User: A phenylalanine sits on the N-terminal strands of my target, the bacterial SUF system FeS cluster assembly SufBD core domain-containing protein. How does my minibinder meet that site?

Target: MNLHIGSRYSRFESLSRLIGEGGRSDLLAVAVAKKQQEFDARTLQDHVSPHTASDLLYKNALDDRARTIFGGLIRVEPHAHFTDAYQKVRNLLLSDDAEANSMPGLEILADNVRCTHGATSGQLDEDELFYLRTRGIPVSVAQRLIVTGFLDEVIQRLNHPAIGDHVHRLIEEKSAA

Starting binder: SAAEELYEEAQEIAEDFLEELGPGATAEVLKPDESPYRFIREDRDTVGVASVRFVGSDDDSFYLNLQV

Predicted starting complex, target first:
């Protein structure tokens, strides 16, 4: 799992090669960007052997004038039959000036491949924000609760409460800054 | 420094993981050149990167990478 909350500009590259038959790789990431931060993530899910699986889940929360770039490739090499590959990128835009650019890619050179990829961007749900405000929750706290709930799906995929608690603390410290 | 604080955080996460899982689990805070992940940094403000390699009792392994 990757946590991206620091640097003004960063590029992260993750290469996963599934060279063992029956192998599995899970790629999890959370990014929280503010001000003029820019995070560039490049991933490769390379299925070399048959009967392999990969699952990518990236979530980005973007405020102010922050930007993300995601360039992910799923490659299924010749003879890597019965591949199962999944790629999901979700962006939560907290301001009108925040920007998310996602460019997923596929290179399928084998048979009997299940592959799904997608990237979505959405803004804060104004009805959910209004509901929390009517309960006496200040706007900044309500926004932070929505962001935490959005990101939590990735953190829970670890299924390690001790690690998850540290990741949540680091996200909260970023949000308070 | 922010880098020292991040390294201390990575050590605490490693210790808590080992306490949670008990004997047969490992957690190792990696040096920057030992990580299988590449971070390219072009920043003057603050950049900290820490990586922890976790190995469970069933030989499942995963990495936590922190960019603070």
């Amino acid at each position: 799992m990757n946590l991206h909350i620091g640097s003004r500009y960063s590029r992260f590259e993750s290469l996963s090669r599934l060279i063992g038959e029956g192998g599995r790789s899970d790629l999890l990431a959370v990014a929280v960007a503010k001000k003029q931060q820019e995070f560039d993530a490049r991933t490769l899910q390379d299925h070399v052997s048959p009967h392999t699986a990969s699952d990518l889940l990236y979530k980005n929360a973007l405020d102010d004038r922050a930007r993300t770039i995601f360039g992910g490739l799923i490659r299924v090499e010749p003879h890597a039959h019965f591949t199962d590959a999944y790629q999901k990128v979700r962006n939560l835009l907290l301001s009108d000036d925040a920007e998310a650019n996602s460019m997923p890619g596929l290179e399928i050179l084998a048979d009997n491949v299940r592959c799904t990829h997608g990237a979505t961007s959405g803004q804060l749900d104004e009805d959910e924000l209004f509901y929390l405000r009517t309960r006496g929750i200040p706007v900044s706290v309500a926004q932070r609760l929505i962001v935490t709930g959005f990101l939590d799906e990735v953190i829970q995929r670890l299924n390690h409460p001790a690690i998850g608690d540290h990741v949540h603390r680091l996200i909260e410290e970023k949000s308070a800054a | 420094s922010a880098a020292e604080e991040l390294y201390e955080e990575a050590q605490e996460i490693a210790e808590d993981f080992l306490e949670e899982l008990g004997p047969g689990a490992t957690a190792e805070v990696l040096k920057p050149d030992e990580s299988p992940y590449r971070f390219i940094r072009e920043d003057r403000d603050t950049v900290g990167v820490a990586s922890v390699r976790f190995v469970g009792s069933d030989d499942d392994s995963f990495y936590l990478n922190l960019q603070v």

Reply: The structures and binding effects here are all predicted, not measured. Binder Tyr37 and Phe39 rest against that residue, target Phe12. Two binder strands pair with the target's backbone, while binder Ile13, Phe17, Phe54 and Phe62 gather around Ile163 on a target helix.

User: Is editing binder tyrosine 37 to tryptophan, phenylalanine 39 to isoleucine, aspartate 45 to glutamate and phenylalanine 62 to leucine deleterious?

Reply: Yes, it is predicted to be deleterious, with no reliable placement. Removing rings beside target Phe12 and Ile163 may loosen both patches. The start remains our reference, the best design so far.

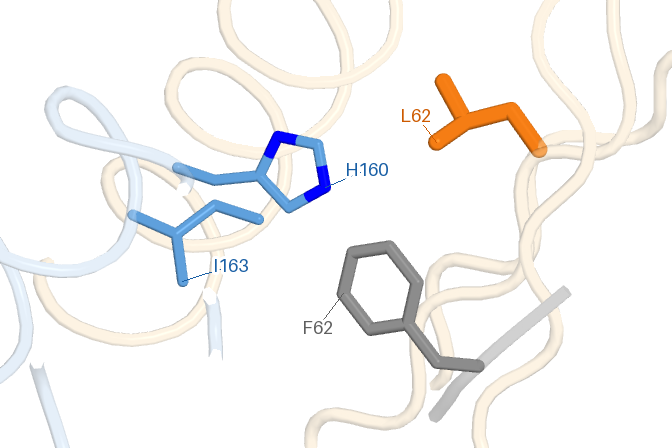
Phenylalanine 62 to leucine is overlaid on the earlier pose, old side chain gray, new orange, and target His160 and Ile163 blue. Dashes in these pictures mark polar contacts in a single prediction; the text goes by what most predictions agree on, which may be fewer bonds.

User: Determine whether binding rises after glutamate 12 to alanine, tyrosine 37 to phenylalanine, threonine 46 to aspartate and glutamine 67 to isoleucine.

Reply: Yes, predicted binding rises, making this variant the reference. Binder Ile67 keeps the strand pairing and trades glutamine's side-chain hydrogen bonds for packing against target Phe12. That nonpolar contact may help, though no edit is isolated.

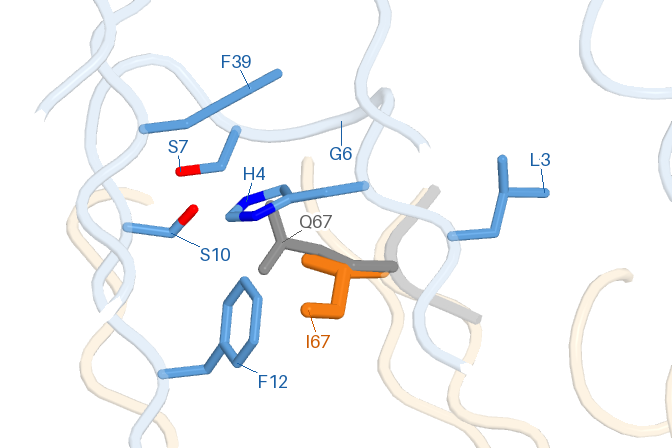
Glutamine 67 to isoleucine is shown near target His4, Ser10 and Phe12.

User: Against the reference, does binding improve with leucine 21 to phenylalanine, aspartate 43 to leucine, phenylalanine 54 to leucine and valine 68 to glutamine?

Reply: No, computed binding declines sharply, and the complex is uncertain. Binder Phe54 and Val68 normally cover target Ile163 and Ile5, which smaller or polar replacements may suit poorly.

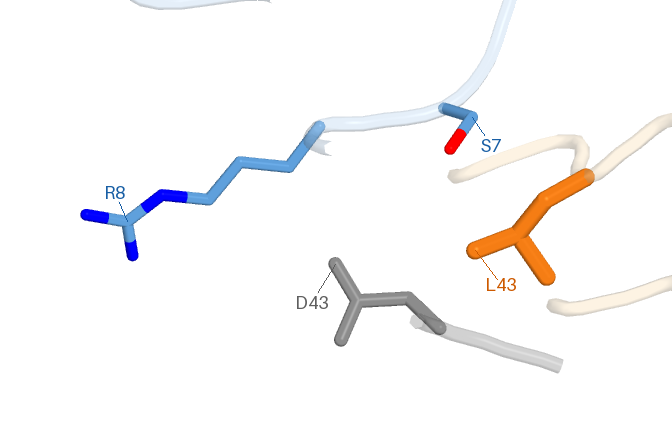
Aspartate 43 to leucine is overlaid on the earlier pose beside target Ser7 and Arg8.

User: Are alanine 12 to tyrosine, phenylalanine 54 to methionine and leucine 64 to lysine likely to strengthen binding?

Reply: No, they are expected to weaken it greatly. No dependable arrangement emerges, but lysine would bring charge where binder Leu64 meets nonpolar target Met1, and target Ile163 would lose an aromatic neighbor.

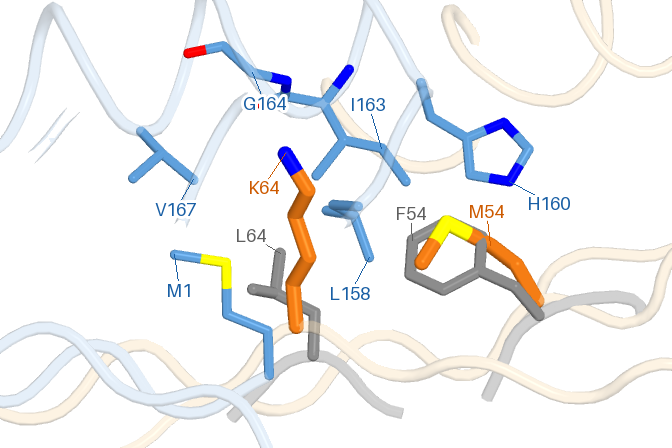
Leucine 64 to lysine and phenylalanine 54 to methionine are overlaid on the earlier pose near target Met1 and Ile163.

User: Are isoleucine 13 to alanine, glutamate 42 to aspartate and isoleucine 67 to valine deleterious?

Reply: Yes, they are modelled as deleterious. Binder Ala13 no longer reaches target Ile163 and His166, and binder Val67 loses target Phe12. The edited positions keep their backbone hydrogen bonds, which points to lost packing.

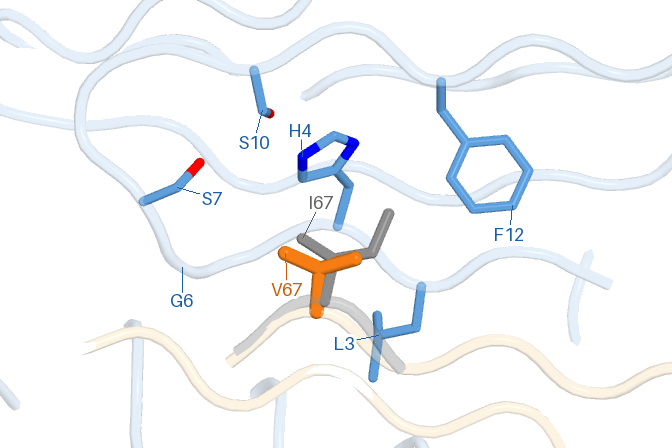
Isoleucine 67 to valine appears with target His4 and Phe12.

User: Determine whether binding rises after phenylalanine 17 to arginine, glutamate 42 to serine, leucine 64 to histidine and isoleucine 67 to alanine.

Reply: No, predicted binding falls steeply, without a trustworthy pose. Stripping hydrophobic partners from target Ile163, Met1 and Phe12 together is a plausible cause.

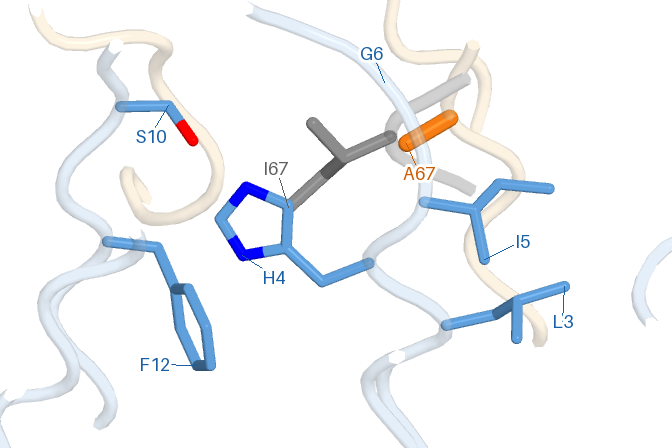
Isoleucine 67 to alanine is overlaid on the earlier pose near target His4 and Phe12.

User: Does the variant with glutamate 20 to methionine, phenylalanine 37 to glutamine and phenylalanine 62 to leucine improve on the reference?

Reply: No, modelled binding declines greatly, and placement is unclear. Methionine cannot reproduce binder Glu20's hydrogen bond to the target Ala162 backbone, and leucine may not span target Leu158, His160 and Ile163 as binder Phe62 does.

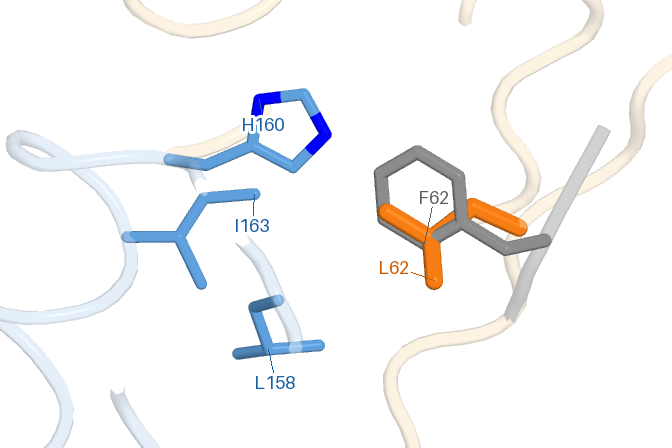
Phenylalanine 62 to leucine appears with target Leu158, His160 and Ile163.

User: Are phenylalanine 54 to tryptophan and asparagine 65 to leucine likely to strengthen binding?

Reply: No, the prediction is much weaker binding, with no settled geometry. Leucine cannot make binder Asn65's side-chain hydrogen bond to target Asn2, and tryptophan may crowd target Ile163.

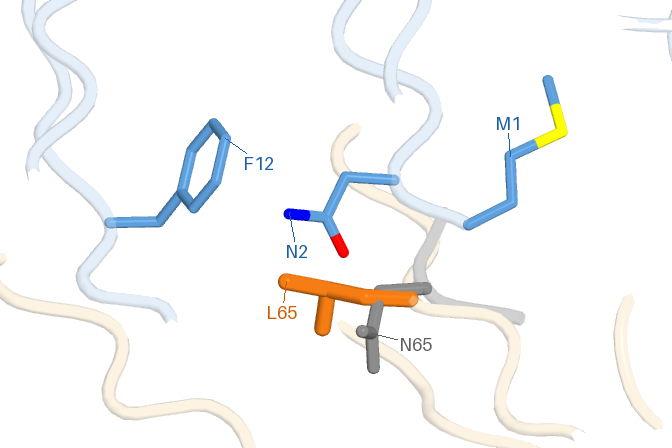
Asparagine 65 to leucine is shown beside target Met1, Asn2 and Phe12.

User: Are isoleucine 13 to valine, isoleucine 40 to valine, leucine 64 to valine and leucine 66 to tyrosine deleterious?

Reply: Yes, the computed effect is deleterious, and the pose is doubtful. The valines offer less packing surface, while tyrosine may fit badly where binder Leu66 meets target Leu3 and Leu170.

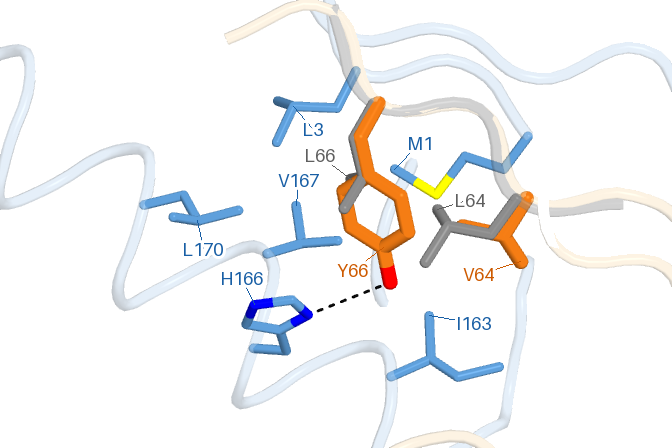
Leucine 66 to tyrosine and leucine 64 to valine appear near target Met1, Leu3 and Leu170.

User: Determine whether binding rises after leucine 21 to glutamine and glutamate 42 to arginine.

Reply: Yes, predicted binding rises greatly, and this becomes the reference. Binder Arg42 keeps the backbone hydrogen bond to target Tyr9 and adds packing there, as arginine often does with aromatics. Binder Gln21, like the leucine, only grazes target His160. These modest changes don't fully explain so large a gain.

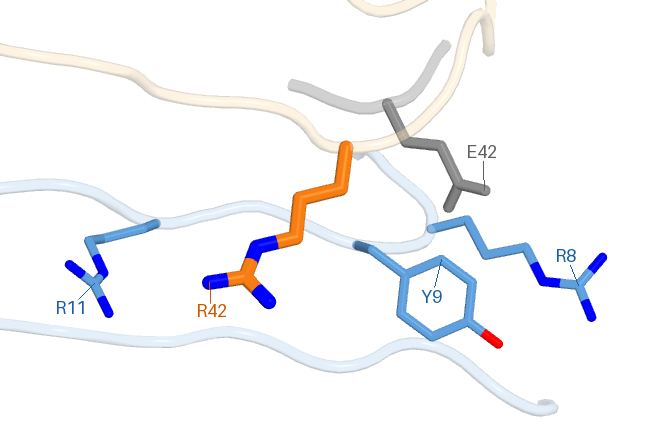
Glutamate 42 to arginine appears with target Arg8, Tyr9 and Arg11.

User: Against that reference, does binding improve with glutamate 9 to asparagine, isoleucine 40 to threonine and isoleucine 67 to phenylalanine?

Reply: No, computed binding declines sharply. Binder Asn9 replaces a salt bridge to target Arg169 with a hydrogen bond and loses target His166 and Leu170. Binder Thr40 stops packing against target Arg11. Binder Phe67 retains its contacts and adds target Asn2, but pairing with target Tyr9 disappears. The losses may add up.

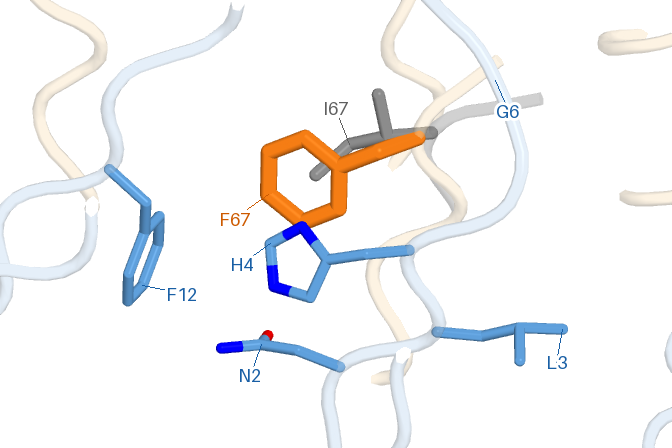
Isoleucine 67 to phenylalanine is shown near target Asn2, His4 and Phe12.

User: Are isoleucine 40 to threonine, glycine 56 to aspartate and leucine 64 to phenylalanine likely to strengthen binding?

Reply: Yes, stronger binding is expected, so this variant becomes the reference. Binder Phe64 extends beyond target Met1 and Ile163 to Leu3 and Val167, bridging strand and helix. Binder Asp56 gains a hydrogen bond to target His160. Together they may outweigh binder Thr40's lost packing against target Arg11.

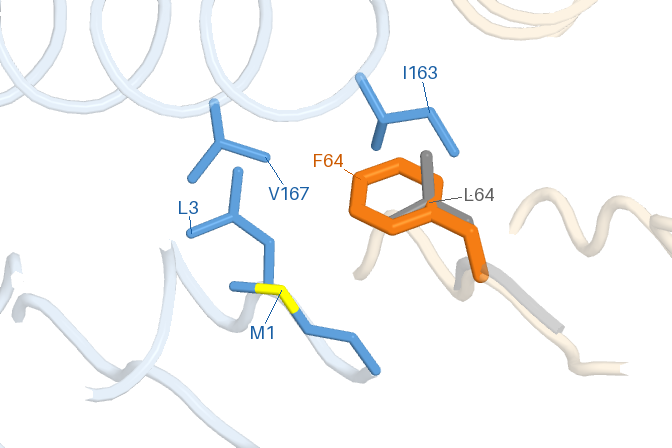
Leucine 64 to phenylalanine appears among target Met1, Leu3, Ile163 and Val167.

User: Are aspartate 43 to glycine and valine 47 to leucine deleterious?

Reply: No, they are predicted to be about neutral, and the reference stands. Binder Gly43 gives up packing and a hydrogen bond with target Arg8, suggesting these are dispensable. Neither residue at binder position 47 steadily contacts the target.

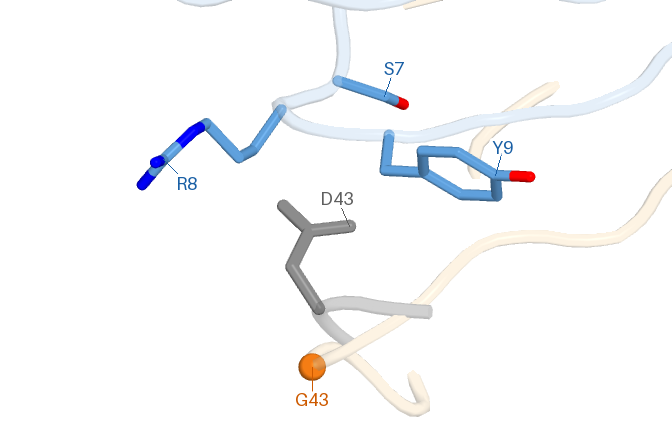
Aspartate 43 to glycine is shown beside target Ser7, Arg8 and Tyr9.

User: Determine whether binding rises after isoleucine 13 to threonine and threonine 40 to glutamate.

Reply: No, modelled binding falls. Binder Glu40 stays paired with target Arg11 but approaches target Glu13, probably causing repulsion. Binder Thr13 still touches target Ile163 and His166, though with a less hydrophobic surface.

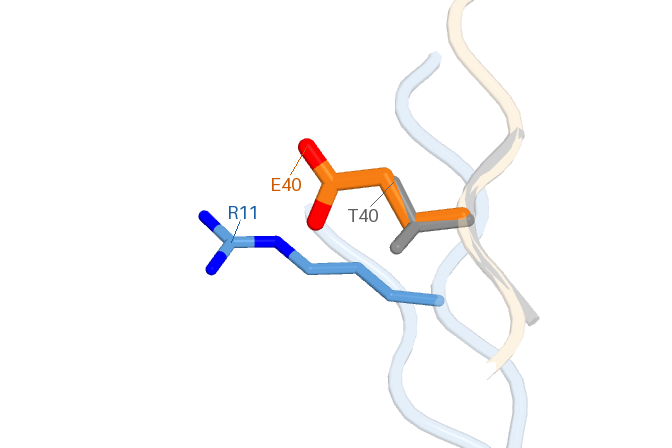
Threonine 40 to glutamate appears with target Arg11.

User: Compared with the reference, does binding improve with glutamate 20 to tryptophan, arginine 38 to tyrosine and isoleucine 67 to tyrosine?

Reply: No, predicted binding declines steeply, leaving no credible pose. The edits remove binder Arg38's salt bridge to target Glu13 and binder Glu20's hydrogen bond to target Ala162, and binder Tyr67 may be too bulky beside target His4.

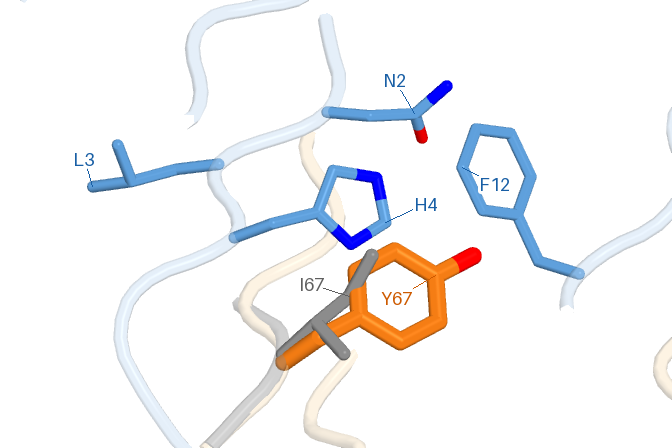
Isoleucine 67 to tyrosine is shown near target Asn2, His4 and Phe12.

User: Which design is best overall, and what does this target want?

Reply: The best is the variant that introduces binder Thr40, Asp56 and Phe64, carrying forward Ala12, Gln21, Phe37, Arg42, Asp46 and Ile67. It is predicted to bind far better than the start, with a confidently modelled interface.

Final binder: SAAEELYEEAQAIAEDFLEEQGPGATAEVLKPDESPFRFTRRDRDDVGVASVRFVDSDDDSFYFNLIV

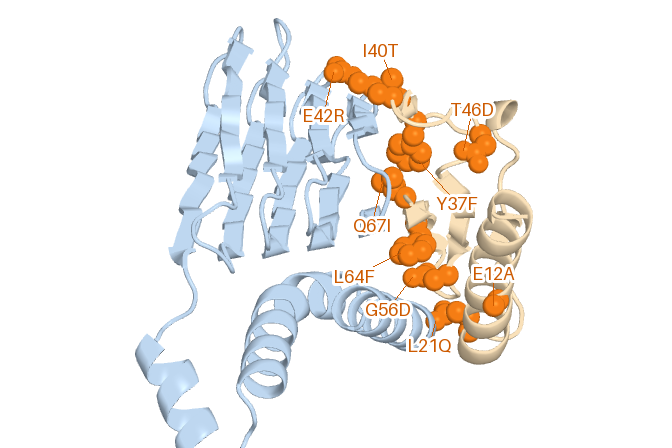
The final complex shows the target pale blue, the binder pale orange, and side chains differing from the start as orange spheres.

The predictions favor backbone pairing on two fronts: binder positions 63, 65 and 67 along target Met1 to Gly6, and binder 38, 40 and 42 along target Tyr9 to Glu13. They also favor hydrophobic cover, with binder Ile13, Phe17, Phe54 and Phe62 around target Ile163, binder Phe64 and Leu66 between the target's strand and helix, and binder Phe37, Phe39 and Ile67 against target Phe12.

Around that core, the favored design has polar partners: binder Glu9 and Arg38 offer opposite charges to target Arg169 and Glu13, binder Glu20, Asp56 and Asn65 supply hydrogen bonds, and binder Arg42 lies against target Tyr9.

Because the edits come in groups, individual preferences remain inferences. On the binder, the predictions discourage shrinking Ile13 or Phe62, replacing Phe54, making position 64 small or polar, swapping Ile67 for smaller or aromatic residues, and placing negative charge beside target Glu13.